User: A lysine in a histidine-rich loop sits at the center of this site, on a bacterial core-binding (CB) domain-containing protein. How does the antibody Fv meet it?

Target: MESGNATIEPKPQKLLDRVRSAIRLRHYSPRTEEAYVGWIRRFVFFHHKRHPTEMGDAEVRQFLSDLAEKQSVSASTQNQALNALVFLYREVLQLPLGKMEPFVRAKRPKNLPLC

Starting Fv: VH: EVKLEESGGGLVQPGGSMKLSCAASGFTVSKHNTDWVRQSPEKGLEWVAEIISEDLLDAIHYAESVKGRFTVSRDDSKSSVYLQMNSLRAEDTGIYYCSGIPLRYWGQGTLVTVSA VL: QVVLTQSPGIMSASPGEKVTITCSASSSVLTVYWFQQKPGTSPKLWIYSTSNLASGVPARFRGSGSGTSYSLTISRMEAEDAATYYCQQSSESSITFGGGTKLEIK

Co-folded model of the target and the binder:
């Protein structure tokens, strides 16, 4: 035990635990929680385990473009991925993504989605 | 600005040990990935080990050729990552780089020569 | 373990000539990174996520590919492009580099 009045900060939560906590605080469903965690994990591994605090708009666009072009996901699936990454940056990291160009395809994005 | 500086290289006999240091600035070693990569004329660039940020995965991985002989560690208070190399072999000879975030920033390298 | 095989191992090109360097993976990978290294210096990230130029990389460079087949192309060789180029991939637990391609200026 420390000699009384020492201030010891708790060890920071791992990123994905912070994501889960933020989701639960907002009363999102367990299905949404698993979807968001899954998308954030895929994003991290797509960028070779680079930490999200070192990434931003360009890296998000690259990942989403790969989903459309190489994985051939639906527009609704790509939007789910976008929502998870916007949530990560805005709600968990407090590093909001910048405003992306408004010409993102509306129904079937072959290109970069709006952030 | 991110800077990485390796030190601790030199001449060592086969079977010997050596500890390399990577001093980092502009870069919190517990919050970002660090890799050790070595280079020789015979093999080119060869990844050796990674230590993944505590905040992300908090995992350490090694190349098969060094498993059981090399150990990576980090010390936030010294802003440093270390590579402890044991049971050294001639094929471990090379320039050892530390690299961060990952593989985006590289130090200047430190030469390790394993020779009788 | 994914093996990356680069071709050619060494080549020369005249100024203005188109250059293509290939990187072949033993099994499918998500993306490939490319590094440029000049003698006496550390490697520099040159192309990331297969096709994106790192900051400061001239527009004459292009990366492409998917699955097991990747390439780095220089549309018009410049003297400053002479260097060794390495491709690289990451998995969850390991990182591998190609053997390198030494590009010389004629």
């Amino acid at each position: 035990m420390e000699s009384g009045n020492a201030t010891i900060e708790p060890k920071p939560q791992k990123l994905l635990d912070r994501v889960r906590s933020a989701i639960r605080l907002r009363h999102y469903s367990p299905r949404t929680e698993e979807a968001y965690v899954g998308w954030i994990r895929r994003f991290v591994f797509f960028h070779h385990k680079r930490h999200p605090t070192e990434m931003g708009d360009a890296e998000v666009r690259q990942f989403l473009s790969d989903l459309a072009e190489k994985q051939s996901v639906s527009a609704s699936t790509q939007n789910q991925a976008l929502n998870a990454l916007v949530f990560l940056y805005r709600e968990v990291l407090q590093l909001p993504l910048g405003k992306m160009e408004p010409f993102v395809r509306a129904k079937r994005p072959k290109n970069l989605p709006l952030c | 600005e991110v800077k990485l500086e390796e030190s601790g290289g030199g001449l060592v006999q086969p079977g010997g040990s050596m500890k390399l240091s990577c001093a980092a600035s502009g870069f919190t070693v517990s919050k970002h990935n660090t890799d050790w990569v070595r280079q020789s004329p015979e093999k080119g660039l060869e990844w050796v080990a990674e230590i993944i940020s505590e905040d992300l995965l908090d995992a350490i991985h090694y190349a098969e050729s060094v498993k059981g002989r090399f150990t990576v560690s980090r010390d936030d208070s010294k802003s440093s990552v270390y590579l402890q190399m044991n049971s050294l072999r001639a094929e471990d000879t090379g320039i050892y780089y530390c690299s961060g975030i990952p593989l985006r920033y590289w130090g200047q390298g430190t030469l390790v020569t394993v020779s009788a | 373990q994914v093996v990356l095989t680069q071709s050619p191992g060494i080549m020369s090109a005249s100024p203005g000539e188109k250059v293509t360097i290939t990187c072949s993976a033993s099994s499918s990978v998500l993306t490939v990174y490319w590094f440029q290294q000049k003698p006496g210096t550390s490697p520099k990230l040159w192309i990331y996520s297969t096709s994106n130029l790192a900051s400061g990389v001239p527009a004459r460079f292009r990366g492409s590919g998917s699955g097991t087949s990747y390439s780095l192309t220089i549309s018009r060789m410049e003297a400053e492009d002479a260097a060794t180029y390495y491709c690289q991939q990451s998995s969850e637990s390991s990182i591998t580099f190609g053997g390198g391609t030494k590009l010389e200026i004629k």

Reply: That is target K49. It forms a salt bridge with heavy E50, hydrogen bonds with heavy N33 and light S91 and E92, and lies against heavy I52, L56 and L57. The light chain also covers nearby target F45, F46 and H48.

Nothing here is measured in a lab: structures and effects alike come from a model's predictions. Numbering is sequential along each chain, and residues not marked heavy or light are the target's.

User: What does heavy R104S do?

Reply: Predicted binding is essentially unchanged. This CDR-H3 arginine rests against target R50, putting like charges close together, whereas serine makes no lasting contact. Relief from repulsion may offset the lost packing. The starting design remains the current lead.

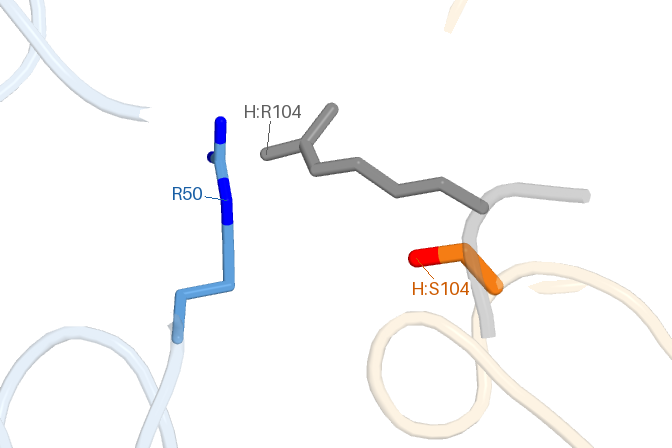
Heavy R104S beside target R50, with the old side chain gray, the new one orange and the target blue. These views use one predicted model apiece and draw its polar contacts as dashes; the text counts only contacts that most of the models share.

User: And heavy L57N?

Reply: It is predicted to diminish binding sharply, and is dropped. The CDR-H2 leucine lies against target F45 and K49. A polar amide probably suits that surface poorly, though the mutant cannot be placed reliably enough to read its contacts.

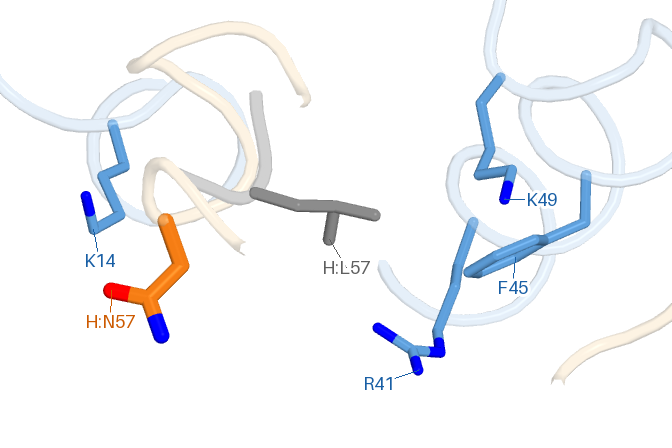
Heavy L57N laid onto the earlier design's pose, with target K14, R41, F45 and K49.

User: How does heavy P102K fare?

Reply: The mutation is predicted to diminish binding. Proline in CDR-H3 touches target R50. Lysine keeps that contact and reaches H48, while heavy H32 gains a hydrogen bond to target E54. But the new positive charge sits near target K49, which may outweigh those gains. Proline stays.

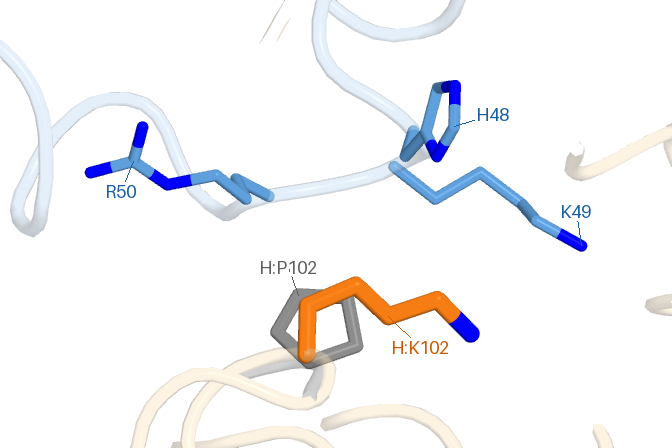
Heavy P102K with target H48, K49 and R50.

User: What about light S90A?

Reply: Binding is expected to hold steady. The CDR-L3 serine touches and hydrogen bonds to target H48, and alanine keeps only the packing. Elsewhere, heavy D58 gains a salt bridge to target K11 and heavy L57 loses touch with K49. The hydroxyl seems dispensable, but the mutation is not adopted.

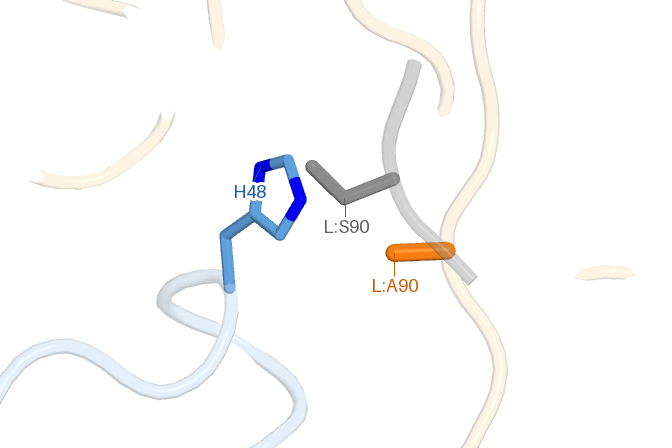
Light S90A next to target H48.

User: What happens with heavy L56S?

Reply: Serine is predicted to diminish binding, so leucine stays. This CDR-H2 leucine nestles among target V44, K49 and H51. The mutant's placement is too uncertain to interpret, but a small polar side chain would plausibly leave that space unfilled.

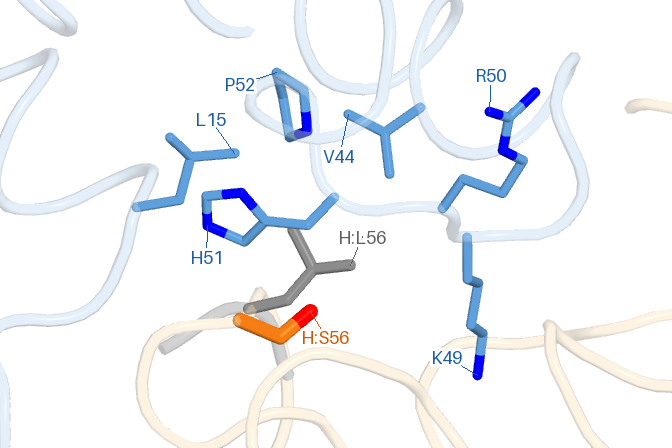
Heavy L56S among target L15, V44, K49, R50, H51 and P52.

User: And light Y33F?

Reply: This is predicted to boost binding, and the mutant becomes the current lead. Either ring in CDR-L1 rests on target H48, so the local contact does not explain the gain. The heavy chain settles differently: heavy H32 gains a hydrogen bond to target E54, and heavy L56 a backbone one to L15. Heavy D55 now bonds to H51 through backbone, while heavy E54 loses its bond to K14 and heavy L57 its contact with K49. Removing the hydroxyl may permit this adjustment.

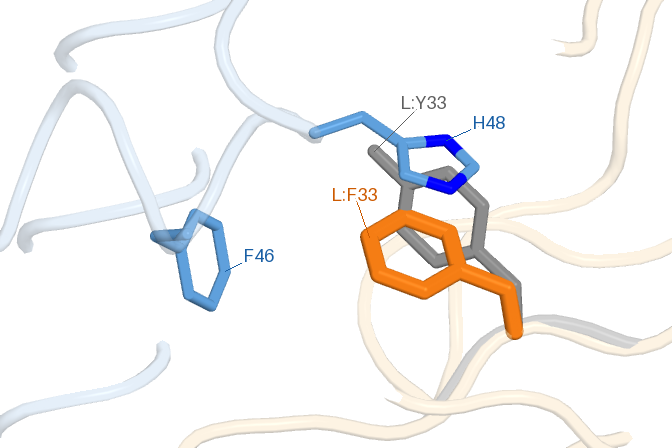
Light Y33F with target F46 and H48, the old binder laid onto the new pose.

User: What does light S49E do?

Reply: Against the current lead, it is predicted to diminish binding. The CDR-L2 serine touches target F46 and hydrogen bonds to its backbone; glutamate makes its contacts with H47 instead. Light T31 and S90 gain contacts with H48, but heavy L56 loses its hold on L15. The longer, charged side chain may nudge the Fv out of register, and serine is retained.

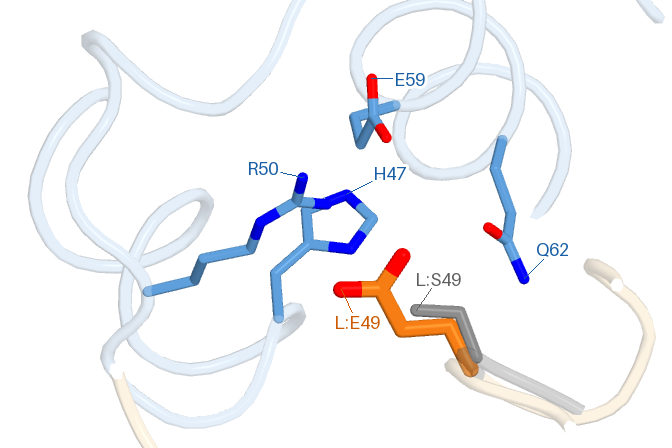
Light S49E with target H47, R50, E59 and Q62, the old binder laid onto the new pose.

User: How about heavy H32K?

Reply: Lysine here is predicted to boost binding. The CDR-H1 histidine touches and hydrogen bonds to target E54. Lysine preserves the packing and forms a salt bridge, so a full positive charge probably complements the carboxylate better than a mostly neutral ring. It joins light Y33F in the current lead.

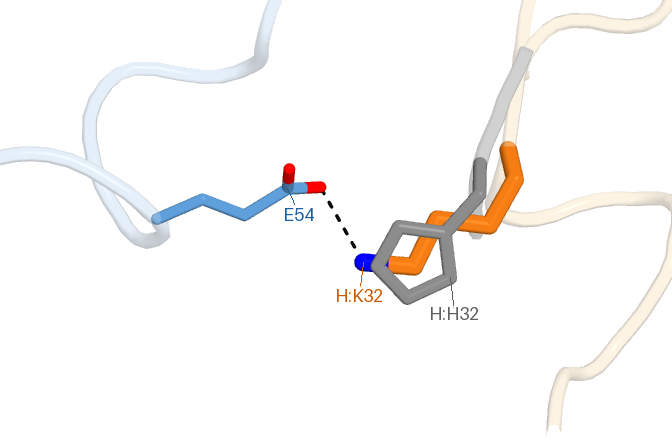
Heavy H32K beside target E54.

User: What comes of light T31Y?

Reply: The mutation is predicted to diminish binding and is set aside. Threonine in CDR-L1 meets target F46, while tyrosine spans F45 and F46, and the pose moves. Heavy D55 gains a salt bridge to target R18, but heavy D58 loses its bridge to K11 and heavy L56 its backbone bond to L15. Making room for the ring seems to cost contacts elsewhere.

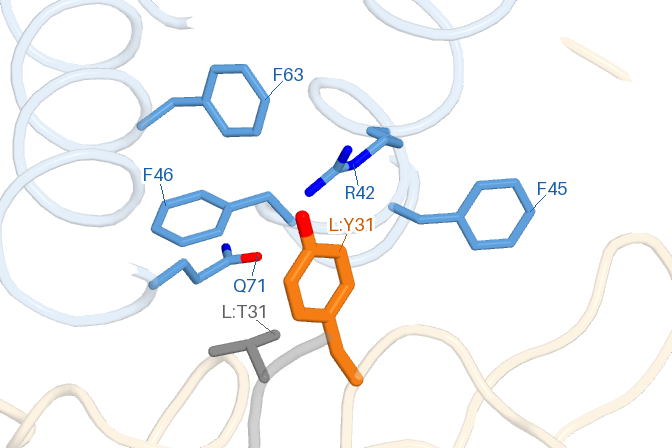
Light T31Y with target R42, F45, F46, F63 and Q71.

User: And light E92W?

Reply: Tryptophan is predicted to diminish binding. The CDR-L3 glutamate lies against target F45 and pairs with the charge of R41. Tryptophan still touches F45 and adds a backbone hydrogen bond to K49, but gives up the salt bridge, the likely cost. Glutamate stays.

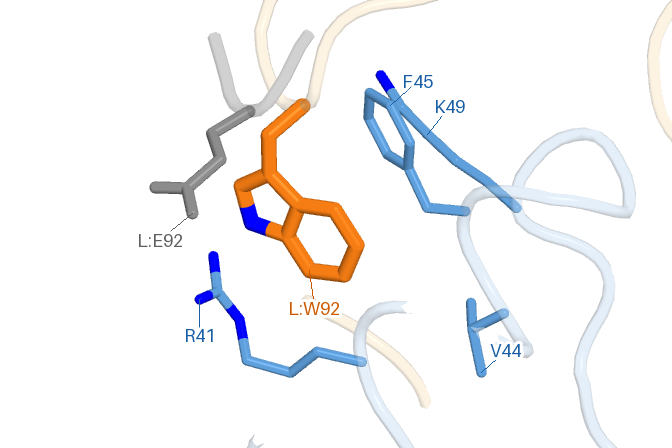
Light E92W with target R41, V44, F45 and K49.

User: What is the effect of light N52M?

Reply: Predicted binding stays level. Asparagine in CDR-L2 touches target Q62, and methionine reaches F46 as well. The added nonpolar contact apparently brings no net benefit, and the current lead stands.

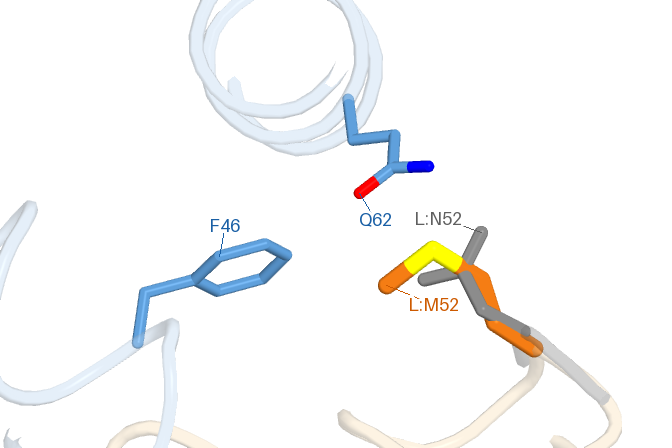
Light N52M near target F46 and Q62.

User: How does heavy L57M fare?

Reply: It is predicted to boost binding and is carried into the current lead. Methionine rests on target F45 as leucine does, and heavy D55 gains packing against H51. The contacts say little more, but given the asparagine result, this position seems to favor a nonpolar side chain, with a flexible, unbranched one perhaps fitting more closely.

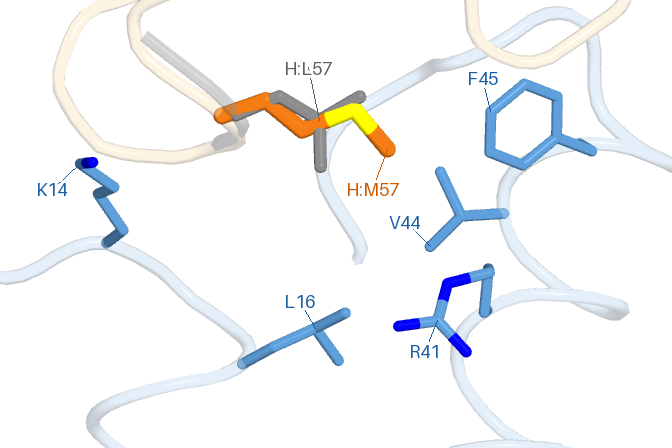
Heavy L57M with target K14, L16, R41, V44 and F45.

User: What about light N52S?

Reply: No real change in binding is predicted, so asparagine stays. It lies against target Q62, which the shorter serine only grazes. With methionine also neutral, this contact appears to matter little.

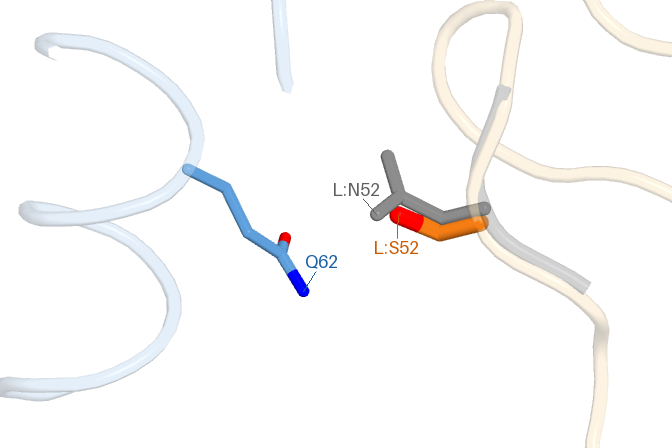
Light N52S beside target Q62.

User: And light T31S?

Reply: Binding is expected to be about the same. Serine keeps threonine's contact with target F46 and adds hydrogen bonds to the F46 backbone and to H48. Other light chain contacts appear too, but heavy P102 and L103 come away from H48, and heavy D55 loses packing on H51. One chain's gains may cancel the other's losses. Threonine is retained.

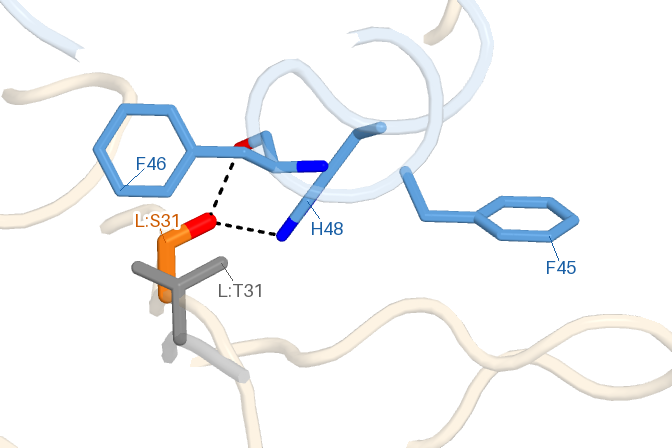
Light T31S with target F45, F46 and H48.

User: What happens with light S49Y?

Reply: This mutation is predicted to diminish binding greatly, and is rejected. Like glutamate, tyrosine trades serine's packing and backbone bond at target F46 for contacts with H47, and it also touches Q62. Although CDR-L3 gains bonds to H48 and K49, heavy D58, heavy L103 and light L30 lose packing on target K14, H48 and R42, respectively. The ring is probably too large for this spot.

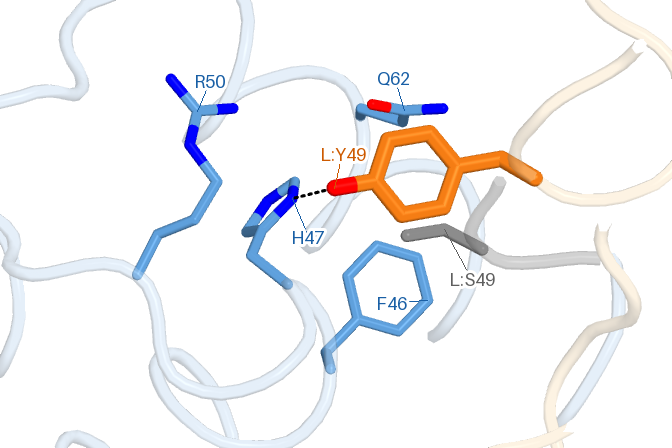
Light S49Y with target F46, H47, R50 and Q62.

User: What does heavy K31V do?

Reply: Valine is predicted to diminish binding severely, so lysine stays. This CDR-H1 lysine only brushes target P12 and E54, and valine has no stable contact, which hardly explains so large an effect. CDR-H2 does rearrange: heavy E54 and D55 leave P12, while heavy D55 gains a salt bridge to R18. The lysine may support loop shape or attract target E54 from a distance.

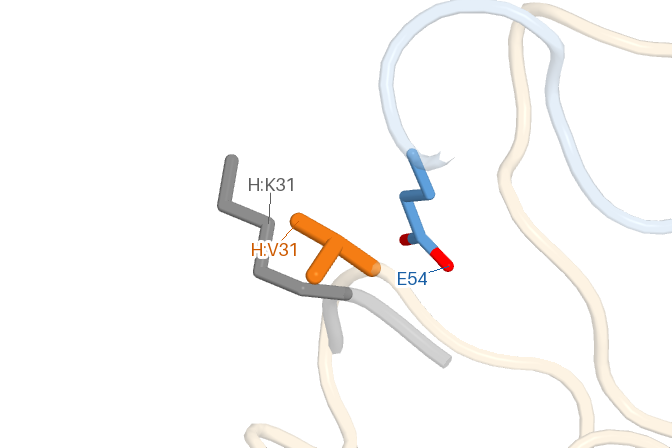
Heavy K31V with target E54, the old binder laid onto the new pose.

User: How about light S49T?

Reply: It leaves predicted binding much as it is, and is not adopted. Threonine keeps the packing on target F46 without serine's backbone hydrogen bond, and light Y48 switches from Q62 to H47 and R50. Set beside glutamate and tyrosine, this suggests that small size matters more here than that particular bond.

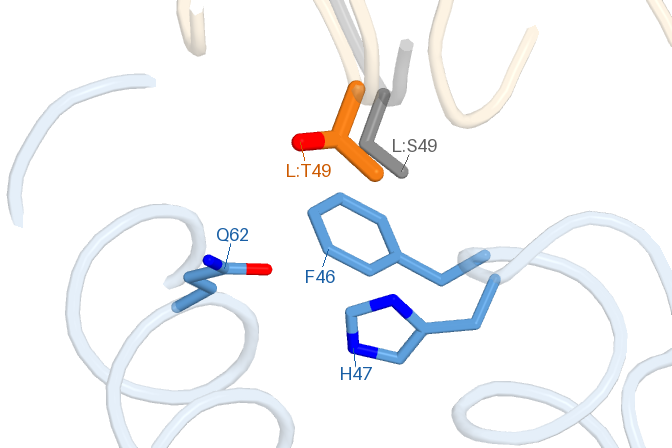
Light S49T with target F46, H47 and Q62.

User: Which design comes out best overall?

Reply: The one carrying heavy H32K/L57M and light Y33F. Together these mutations are predicted to boost binding greatly over the start, though the modelled interface is only moderately confident.

Its sequence: VH: EVKLEESGGGLVQPGGSMKLSCAASGFTVSKKNTDWVRQSPEKGLEWVAEIISEDLMDAIHYAESVKGRFTVSRDDSKSSVYLQMNSLRAEDTGIYYCSGIPLRYWGQGTLVTVSA VL: QVVLTQSPGIMSASPGEKVTITCSASSSVLTVFWFQQKPGTSPKLWIYSTSNLASGVPARFRGSGSGTSYSLTISRMEAEDAATYYCQQSSESSITFGGGTKLEIK

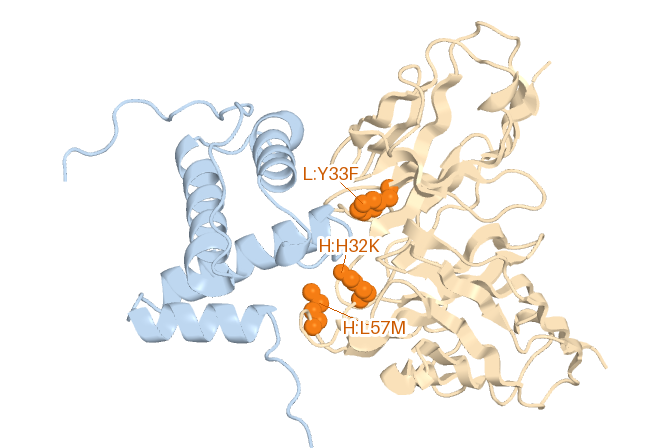
The whole final complex, with the target pale blue, the binder pale orange and side chains that differ from the start as orange spheres.

User: So what does this target want from a binder?

Reply: The predictions favor nonpolar packing along target V44 to H51, flanked by matched charges. That means leucine at heavy 56 against V44, K49 and H51, methionine at heavy 57 against F45, and phenylalanine at light 33 against H48. For charge, they favor lysine at heavy 32 facing target E54 and glutamate at light 92 facing R41, along with lysine at heavy 31 for less clear reasons. Heavy E50 and N33 hold target K49 in both the starting and final models, though no mutant tests them.

The predictions argue against small polar residues at heavy 56 and 57, lysine at heavy 102 near target K49, and large side chains at light 31 and 49, where serine or threonine suits F46. Light 52, light 90 and heavy 104 tolerate the changes tried. An added contact does not by itself boost predicted binding, particularly when it comes with losses elsewhere in the interface.